The target is ATP phosphoribosyltransferase from Serpula lacrymans var. lacrymans, the enzyme that catalyses the first step of histidine biosynthesis.

Target sequence: MAEDNCSLASDPESRFKLIFLTPKSSTQDILQYLLKKFPRELGSISPQKHSAFITSGMDQYTPGPEANPTIGAPGVEERVDENKVEMVVNGGVEVLRRAVNELKLVHPYEEVGYEVYRLECTS

Its binding site combines a helical surface with neighbouring loops, and a 91-residue minibinder reaches across both.

Starting binder sequence: RLPLWEARVEREGDGVTVYVELRPADGVISLEKIEHIAAILAIRIGGDPDRLRDVKVRHRDASPERLEEIRELLRSSIRSTLAELEEEARR

Predicted complex (target, then binder):
């Protein structure tokens, strides 16, 4: 009896969407670093091979009262032009953890805005 | 908000000079972080390691000795990464 089991976190077949924000000037630096470090694991495998999808946008936030902003002031809304980069991560959660760690290390901000979504298996 | 580091590459002829500004207090930055900054810069620069003419590092409060230590680490790591990239390109 065959089980159709899309096992989750430990499955080396698990795939994720990694989405992160970056200053526009850092976009290609970070992207090229990650692609060099994970040449087979980052990007879509089928039916197309895409390195990443990049969207220009505006990050809107208000620094909190405990923040120590270098620019602006606590409680004052800020808008910063940034890029949003979307990449598929193949190879399971271990690859994802390594990729997120590398992203944090090369990113110019101390705190990196990112999100991860697990991609559903639709076999 | 400001990035923890910024870098500018200045090209003159066949060579480049890199300028790095660091913001962490007293120039406290891990070797691992220095190596990652260097890797990004090497990828941006590309080519022969001998094109890297100089690395200049600034920080508001770090001692001159700390800045020179960081400078040498960056220069060495950028050159090493450039050599690796060049070797990969030959394969």
């Amino acid at each position: 009896m065959a089980e159709d089991n899309c096992s989750l976190a430990s499955d080396p077949e698990s795939r994720f969407k990694l989405i992160f924000l970056t200053p526009k000037s850092s976009t290609q630096d970070i992207l090229q670093y990650l692609l060099k470090k994970f040449p087979r694991e980052l990007g879509s495998i089928s039916p197309q091979k895409h390195s990443a999808f990049i969207t220009s946008g505006m990050d809107q936030y208000t620094p909190g009262p405990e923040a120590n902003p270098t620019i602006g002031a606590p409680g004052v809304e800020e808008r910063v032009d940034e890029n949003k980069v979307e990449m598929v991560v193949n190879g399971g959660v271990e690859v994802l953890r390594r990729a997120v760690n590398e992203l944090k290390l090369v990113h110019p901000y101390e705190e990196v805005g990112y999100e991860v979504y697990r991609l559903e298996c639709t076999s | 908000r400001l990035p923890l580091w910024e870098a500018r590459v200045e090209r003159e002829g066949d060579g480049v000079t890199v300028y790095v500004e660091l913001r962490p207090a007293d120039g406290v930055i891990s070797l691992e972080k220095i190596e990652h900054i260097a890797a990004i810069l090497a990828i941006r620069i590309g080519g022969d390691p001998d094109r890297l003419r100089d690395v200049k590092v600034r920080h508001r409060d770090a001692s001159p000795e700390r800045l020179e230590e960081i400078r040498e680490l960056l220069r060495s790591s950028i050159r090493s990464t450039l050599a690796e990239l060049e070797e990969e390109a030959r394969r």

The target's helices offer hydrophobic Y33, L105 and V106 alongside charged D29, K36 and E102, and these face the binder's helices. The target's loops present T70, I71 and the stretch from H107 to E110, mainly to the binder's N-terminal loop. All structures and binding outcomes here are computed, with none measured at the bench. Each variant is made from the working design, meaning the best so far, and compared with it.

Binder R1, at the tip of the N-terminal loop, rests against target Y109. Would R1K disrupt binding?

Result: No, predicted binding looks undisturbed. The lysine keeps Y109, forms salt bridges with target D59 and E82, and makes a backbone hydrogen bond to Y61. These additions bring no clear gain, perhaps because a chain end is mobile and exposed to water. R1 stays.

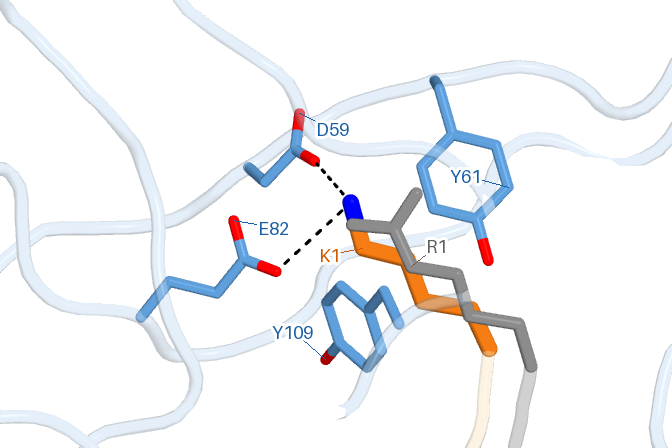
R1K beside target D59, Y61, E82 and Y109, with the old side chain gray, the new one orange and target residues blue. The close-ups each come from a single predicted structure, whose polar contacts are dashed; the text follows the consensus of the predictions, so the two can differ.

In the same loop, binder P3 lies against target P108 and Y109. Is the P3V variant a poorer binder than the working design?

Result: No, it is predicted to be about equivalent. Valine touches target T70, I71 and Y109, and its backbone hydrogen-bonds to T70. Binder R1 also gains contact with Y61 and backbone bonds to T70 and I71. The loop seems to trade one workable arrangement for another, and P3 is retained.

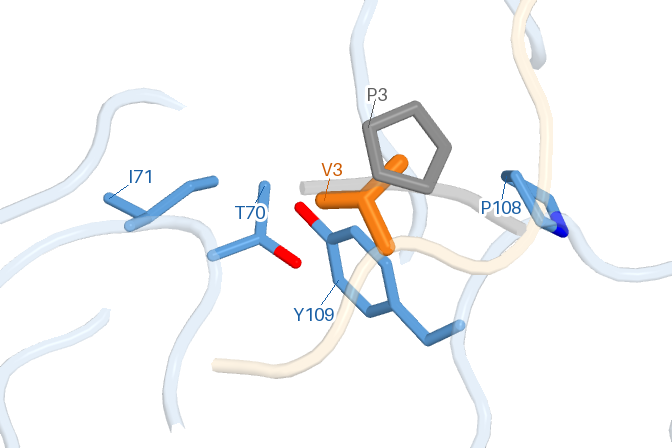
P3V with target T70, I71, P108 and Y109.

Binder I43, in the first helix, touches target Q32 and Y33. Should we worry that I43V might harm binding?

Result: Yes, binding is predicted to worsen. The variant cannot be placed reliably on the target, so its contacts are unknown. Valine is one carbon smaller and may fall short of the surface that isoleucine reaches. I43 stays.

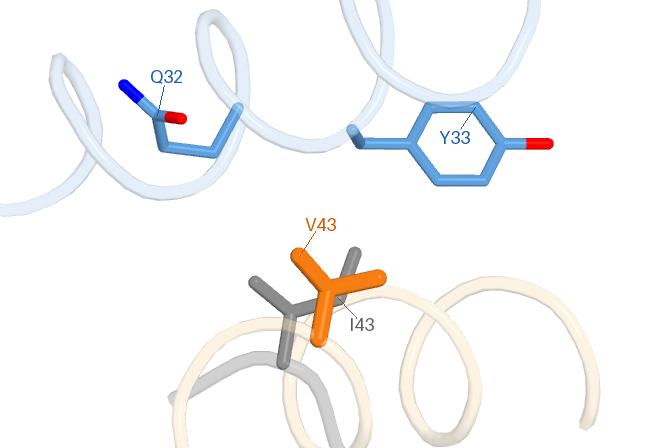
I43V with target Q32 and Y33.

One helical turn earlier, binder I40 sits against target D29 and V106. Does I40Y leave binding intact?

Result: No, it severely impairs predicted binding. No trustworthy bound structure emerges, but a plausible explanation is that tyrosine's broad, rigid ring cannot fit where the helices meet. The edit is dropped.

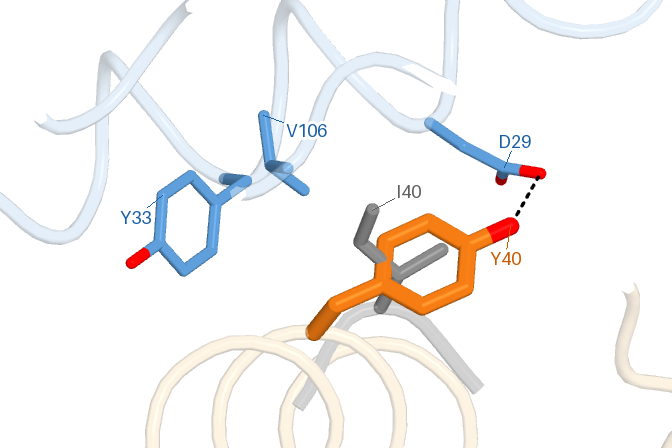
I40Y with target D29, Y33 and V106.

Binder W5, in the first strand, only grazes target V106, H107 and P108. What is the verdict on W5F: tighter, looser or the same?

Result: Tighter, by prediction. Phenylalanine settles against target P108. Aromatic rings pair well with proline, and the smaller ring probably fits this spot more easily than tryptophan does. W5F enters the working design.

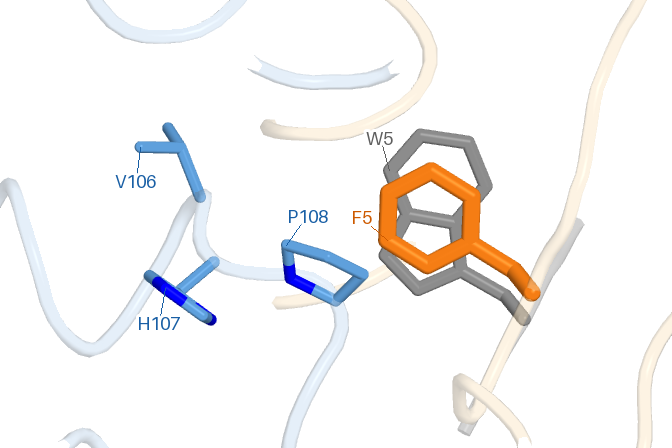
W5F with target V106, H107 and P108.

Back in the first helix, binder A39 contacts target Y33. Would A39S disrupt binding?

Result: Yes, computed binding weakens. Serine still touches Y33, so the contacts do not explain the loss. Its lower preference for helices, or the cost of partly burying a hydroxyl, could contribute. A39 stays.

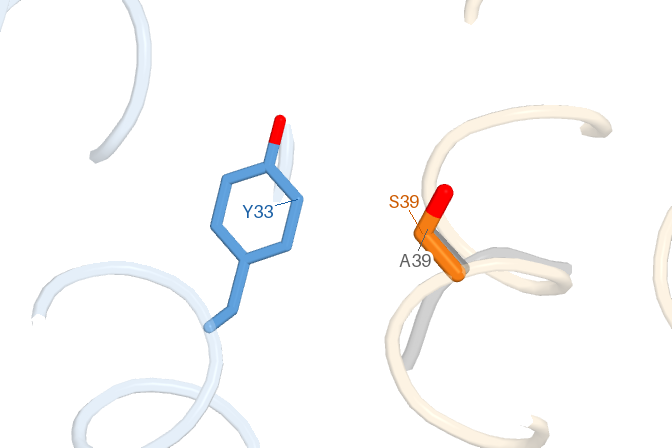
A39S with target Y33.

Binder I40 meets target D29 and V106, while binder E88, in the second helix, forms a salt bridge with target K36. Is a variant with I40V and E88T a poorer binder than the working design?

Result: Yes, it is predicted to be poorer. V40 touches target D29, Y33 and V106, but T88 finds no lasting partner, and binder L4 loses its packing against P108 and Y109. The missing salt bridge is a reasonable suspect, though the two edits cannot be separated. Neither is kept.

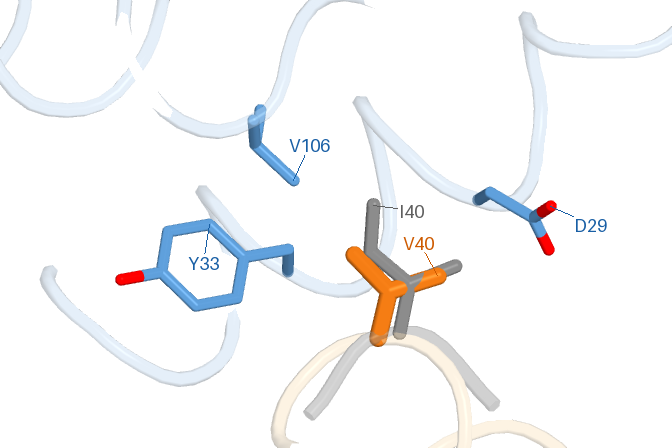
I40V with target D29, Y33 and V106.

Binder F5 rests on target P108, and binder E32, in the first helix, on target L105. Is there reason to fear that F5L with E32L wrecks binding?

Result: Yes, binding is expected to be much worse, and no dependable complex is obtained. Removing the aromatic ring may loosen the fit at P108, or replacing glutamate may upset the edge of the helical interface. Either could be responsible, and both are discarded.

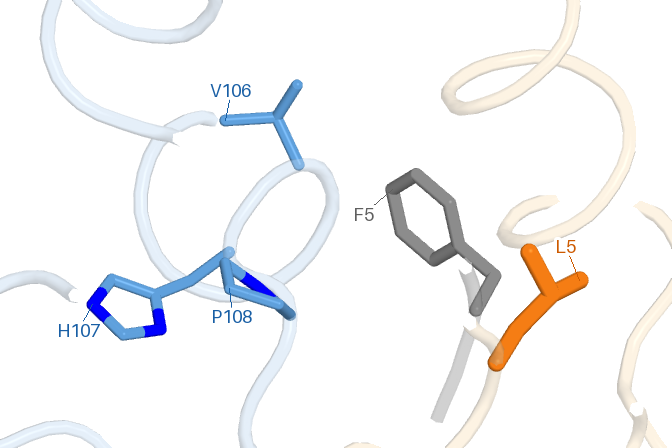
F5L with target V106, H107 and P108.

Binder R44, in the first helix, makes a salt bridge with target D29. Does binding survive R44Y intact?

Result: No, modelled binding suffers greatly, and the variant's position on the target is uncertain. Tyrosine cannot supply a positive charge opposite D29, which is the likely problem, although its ring may also fit poorly. R44 stays.

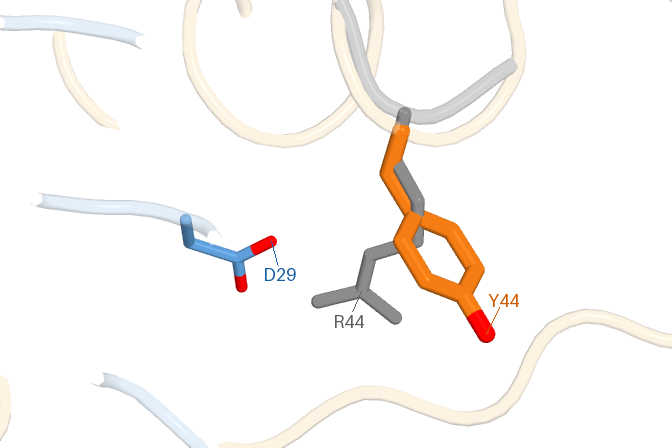
R44Y near target D29, with the variant laid onto the earlier design's pose.

Binder L4, in the N-terminal loop, shares a backbone hydrogen bond with target P108 and nestles against P108, Y109 and E110. Is binding with L4Y tighter, looser or the same?

Result: Much looser, according to the prediction. Tyrosine preserves the backbone bond and the contacts with P108 and E110, but loses Y109. This suggests that leucine's fit against Y109 matters and that a larger ring cannot reproduce it. L4 is retained.

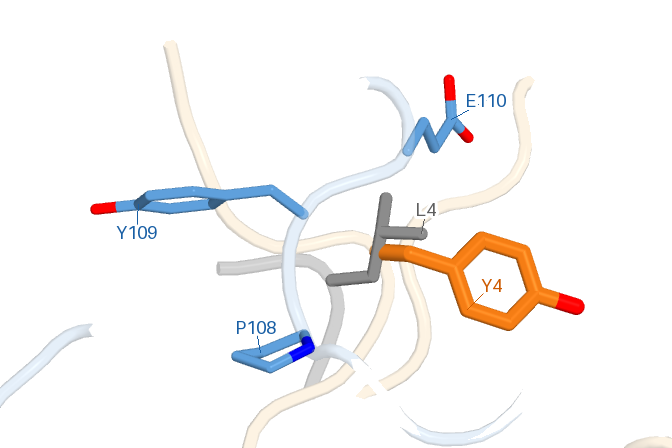
L4Y with target P108, Y109 and E110.

Binder K33, in the first helix, leans on target L105 and hydrogen-bonds to the backbone of L105 and H107. Would K33E disrupt binding?

Result: Yes, predicted binding is badly disrupted, leaving no reliable structure to inspect. Lysine donates hydrogen bonds to carbonyl oxygens where a target helix ends, a place that generally welcomes positive charge. Glutamate cannot donate those bonds and is probably repelled. K33 stays.

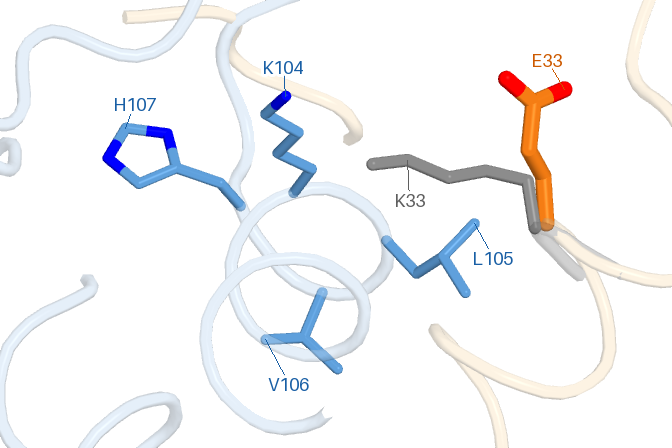
K33E near target K104, L105, V106 and H107, with the variant laid onto the earlier design's pose.

On the same helix, binder H36 hydrogen-bonds to target Y33 and E102 and touches Y33, L105 and V106. Does H36R make a poorer binder than the working design?

Result: No, it is predicted to make a better one. Arginine keeps the hydrogen bond to Y33 and the packing against L105 and V106, and now forms a salt bridge with E102. That charge pairing apparently outweighs the loss of contact between binder I40 and target V106. H36R is carried forward.

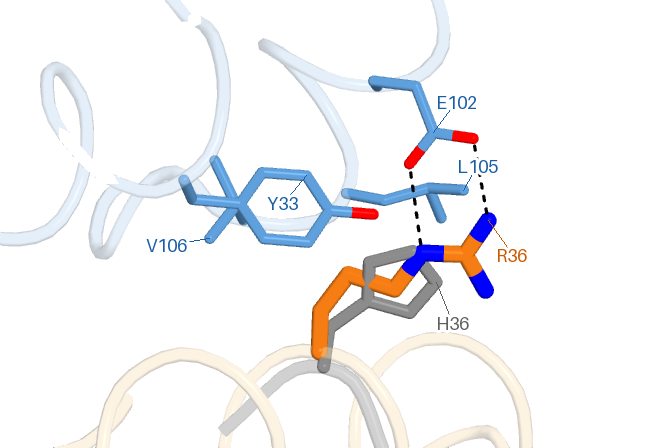
H36R with target Y33, E102, L105 and V106.

Binder R36 now engages target Y33, E102, L105 and V106, whereas binder R51 sits in a loop with no persistent target contact. Should R36H together with R51A worry us?

Result: Yes, predicted binding falls sharply. Histidine resumes its earlier contacts and binder I40 regains V106, but the E102 salt bridge goes, as does a hydrogen bond from binder K33 to the backbone of target K104. Undoing H36R probably explains part of the fall. A51 also has no regular target partner, so any harm from that edit is presumably indirect. Both arginines stay.

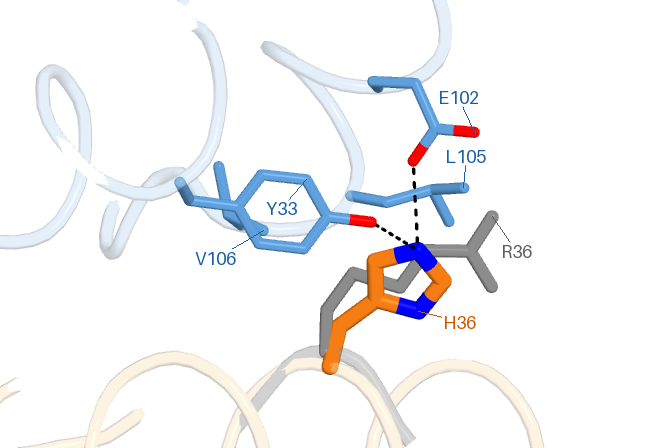
R36H with target Y33, E102, L105 and V106.

In the working design, binder I40 touches target D29 and Y33, and binder L85, in the second helix, touches target K36. Do I40M and L85I together leave binding intact?

Result: Yes, and they are predicted to improve it. Methionine spans target D29, I30, Y33 and V106, while I85 only brushes K36. Binder F5 gains contact with H107, and binder R36 packs against E102 but gives up V106 and its hydrogen bond to Y33. Binder A39 also loses Y33. Flexible methionine may reach into a space that tyrosine cannot fit, but neither edit is tested alone, so the credit belongs to the pair. Both join the working design.

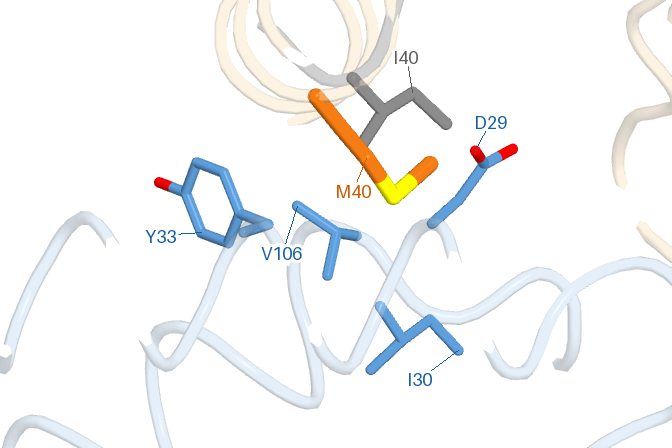
I40M with target D29, I30, Y33 and V106.

Binder L4 bonds to the backbone of target P108 and touches Y109 and E110, while binder M40 covers target D29, I30, Y33 and V106. What is the verdict on L4F with M40R: tighter, looser or the same?

Result: Far looser in the prediction, with no credible bound arrangement. Phenylalanine may repeat the difficulty of L4Y, and arginine brings a charge into a largely hydrophobic patch, despite nearby D29. Their separate effects are unknown, and neither is adopted.

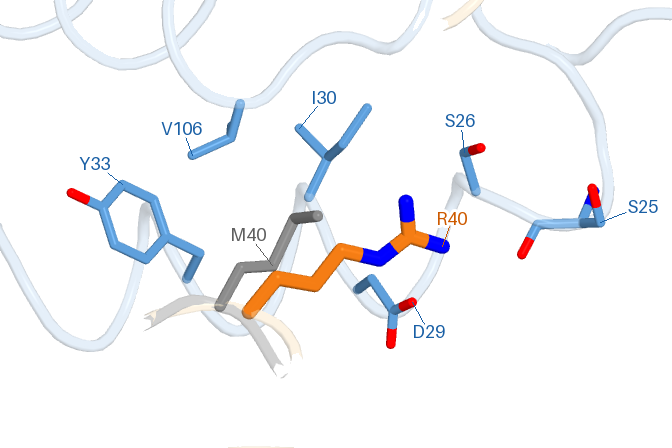
M40R near target S25, S26, D29, I30, Y33 and V106, with the variant laid onto the earlier design's pose.

Binder P3 still lies against target P108 and Y109. Would P3Q disrupt binding?

Result: No, computed binding is about the same. Glutamine keeps both contacts and adds packing and a backbone hydrogen bond to target T70. Binder L2 gains a backbone bond to E110, and binder A39 touches Y33 again. Losing proline's rigidity may offset these gains. P3 stays.

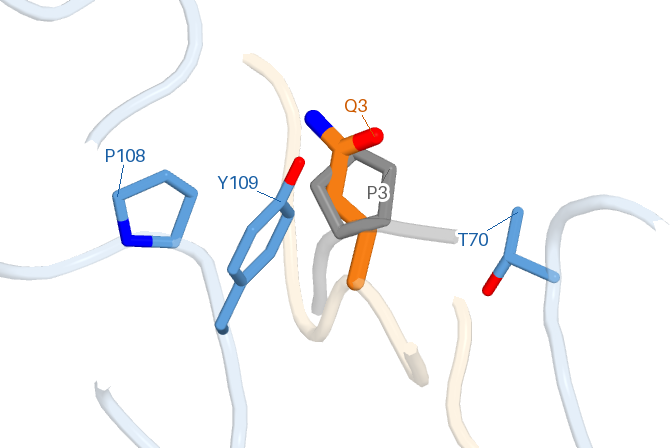
P3Q with target T70, P108 and Y109.

P3W puts a much larger side chain in place of that proline beside target P108 and Y109. Is this variant a poorer binder than the working design?

Result: No, the two are predicted to be roughly equivalent. Tryptophan touches target P23, T70, P108 and Y109, with a backbone hydrogen bond to T70. Binder R1 gains a backbone bond to T70, and binder L2 gains both a backbone bond and packing with E110. The position seems open enough to accept bulk without rewarding it, and P3 is retained.

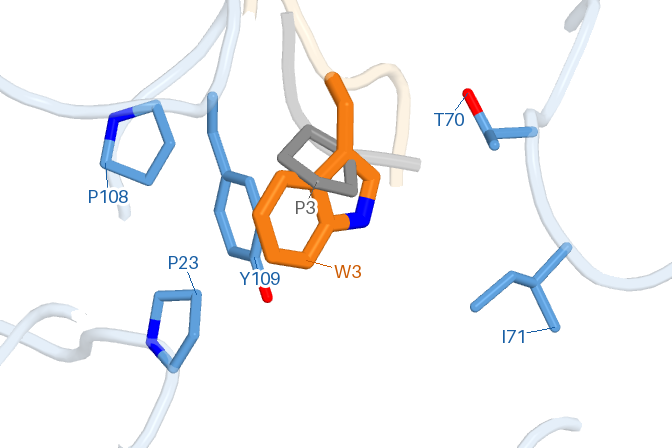
P3W with target P23, T70, I71, P108 and Y109.

The best design overall carries W5F, H36R, I40M and L85I. It is predicted to bind far better than the starting design, and its interface is modelled with confidence.

Final binder sequence: RLPLFEARVEREGDGVTVYVELRPADGVISLEKIERIAAMLAIRIGGDPDRLRDVKVRHRDASPERLEEIRELLRSSIRSTLAEIEEEARR

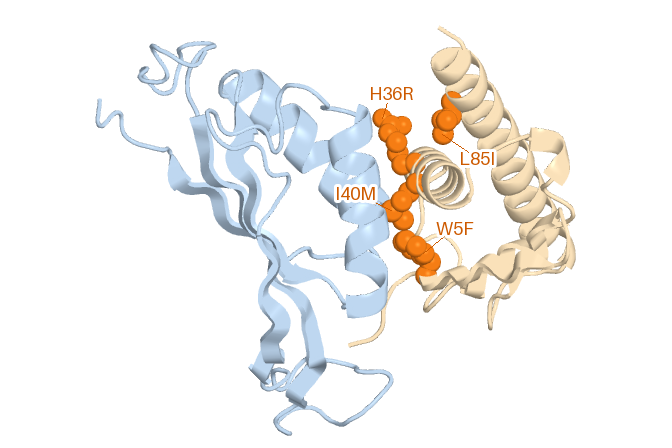
The final complex, with the target pale blue, the binder pale orange and side chains that differ from the start shown as orange spheres.

What, then, does this target want from a binder? Along the binder's first helix, the predictions favor well-placed positive charges: K33 at the backbone of target K104, L105 and H107, R36 opposite E102, and R44 opposite D29. Among these they favor nonpolar side chains of suitable size, namely small A39, I43 against target Q32 and Y33, and flexible M40 reaching I30 and V106, the last supported only in combination with L85I. Binder E88 pairs with target K36 and looks worth keeping, though its evidence also comes from a double edit.

At the target's loops, the predictions favor binder L4, with its backbone bond to P108 and its side chain against Y109, and the compact aromatic ring of F5 on P108. Binder positions 1 and 3 tolerate the substitutions tried, but extra contacts there bring no clear predicted benefit. The predictions argue against tyrosine at binder positions 4, 40 and 44, a negative charge at 33, serine at 39 and shortening 43 to valine.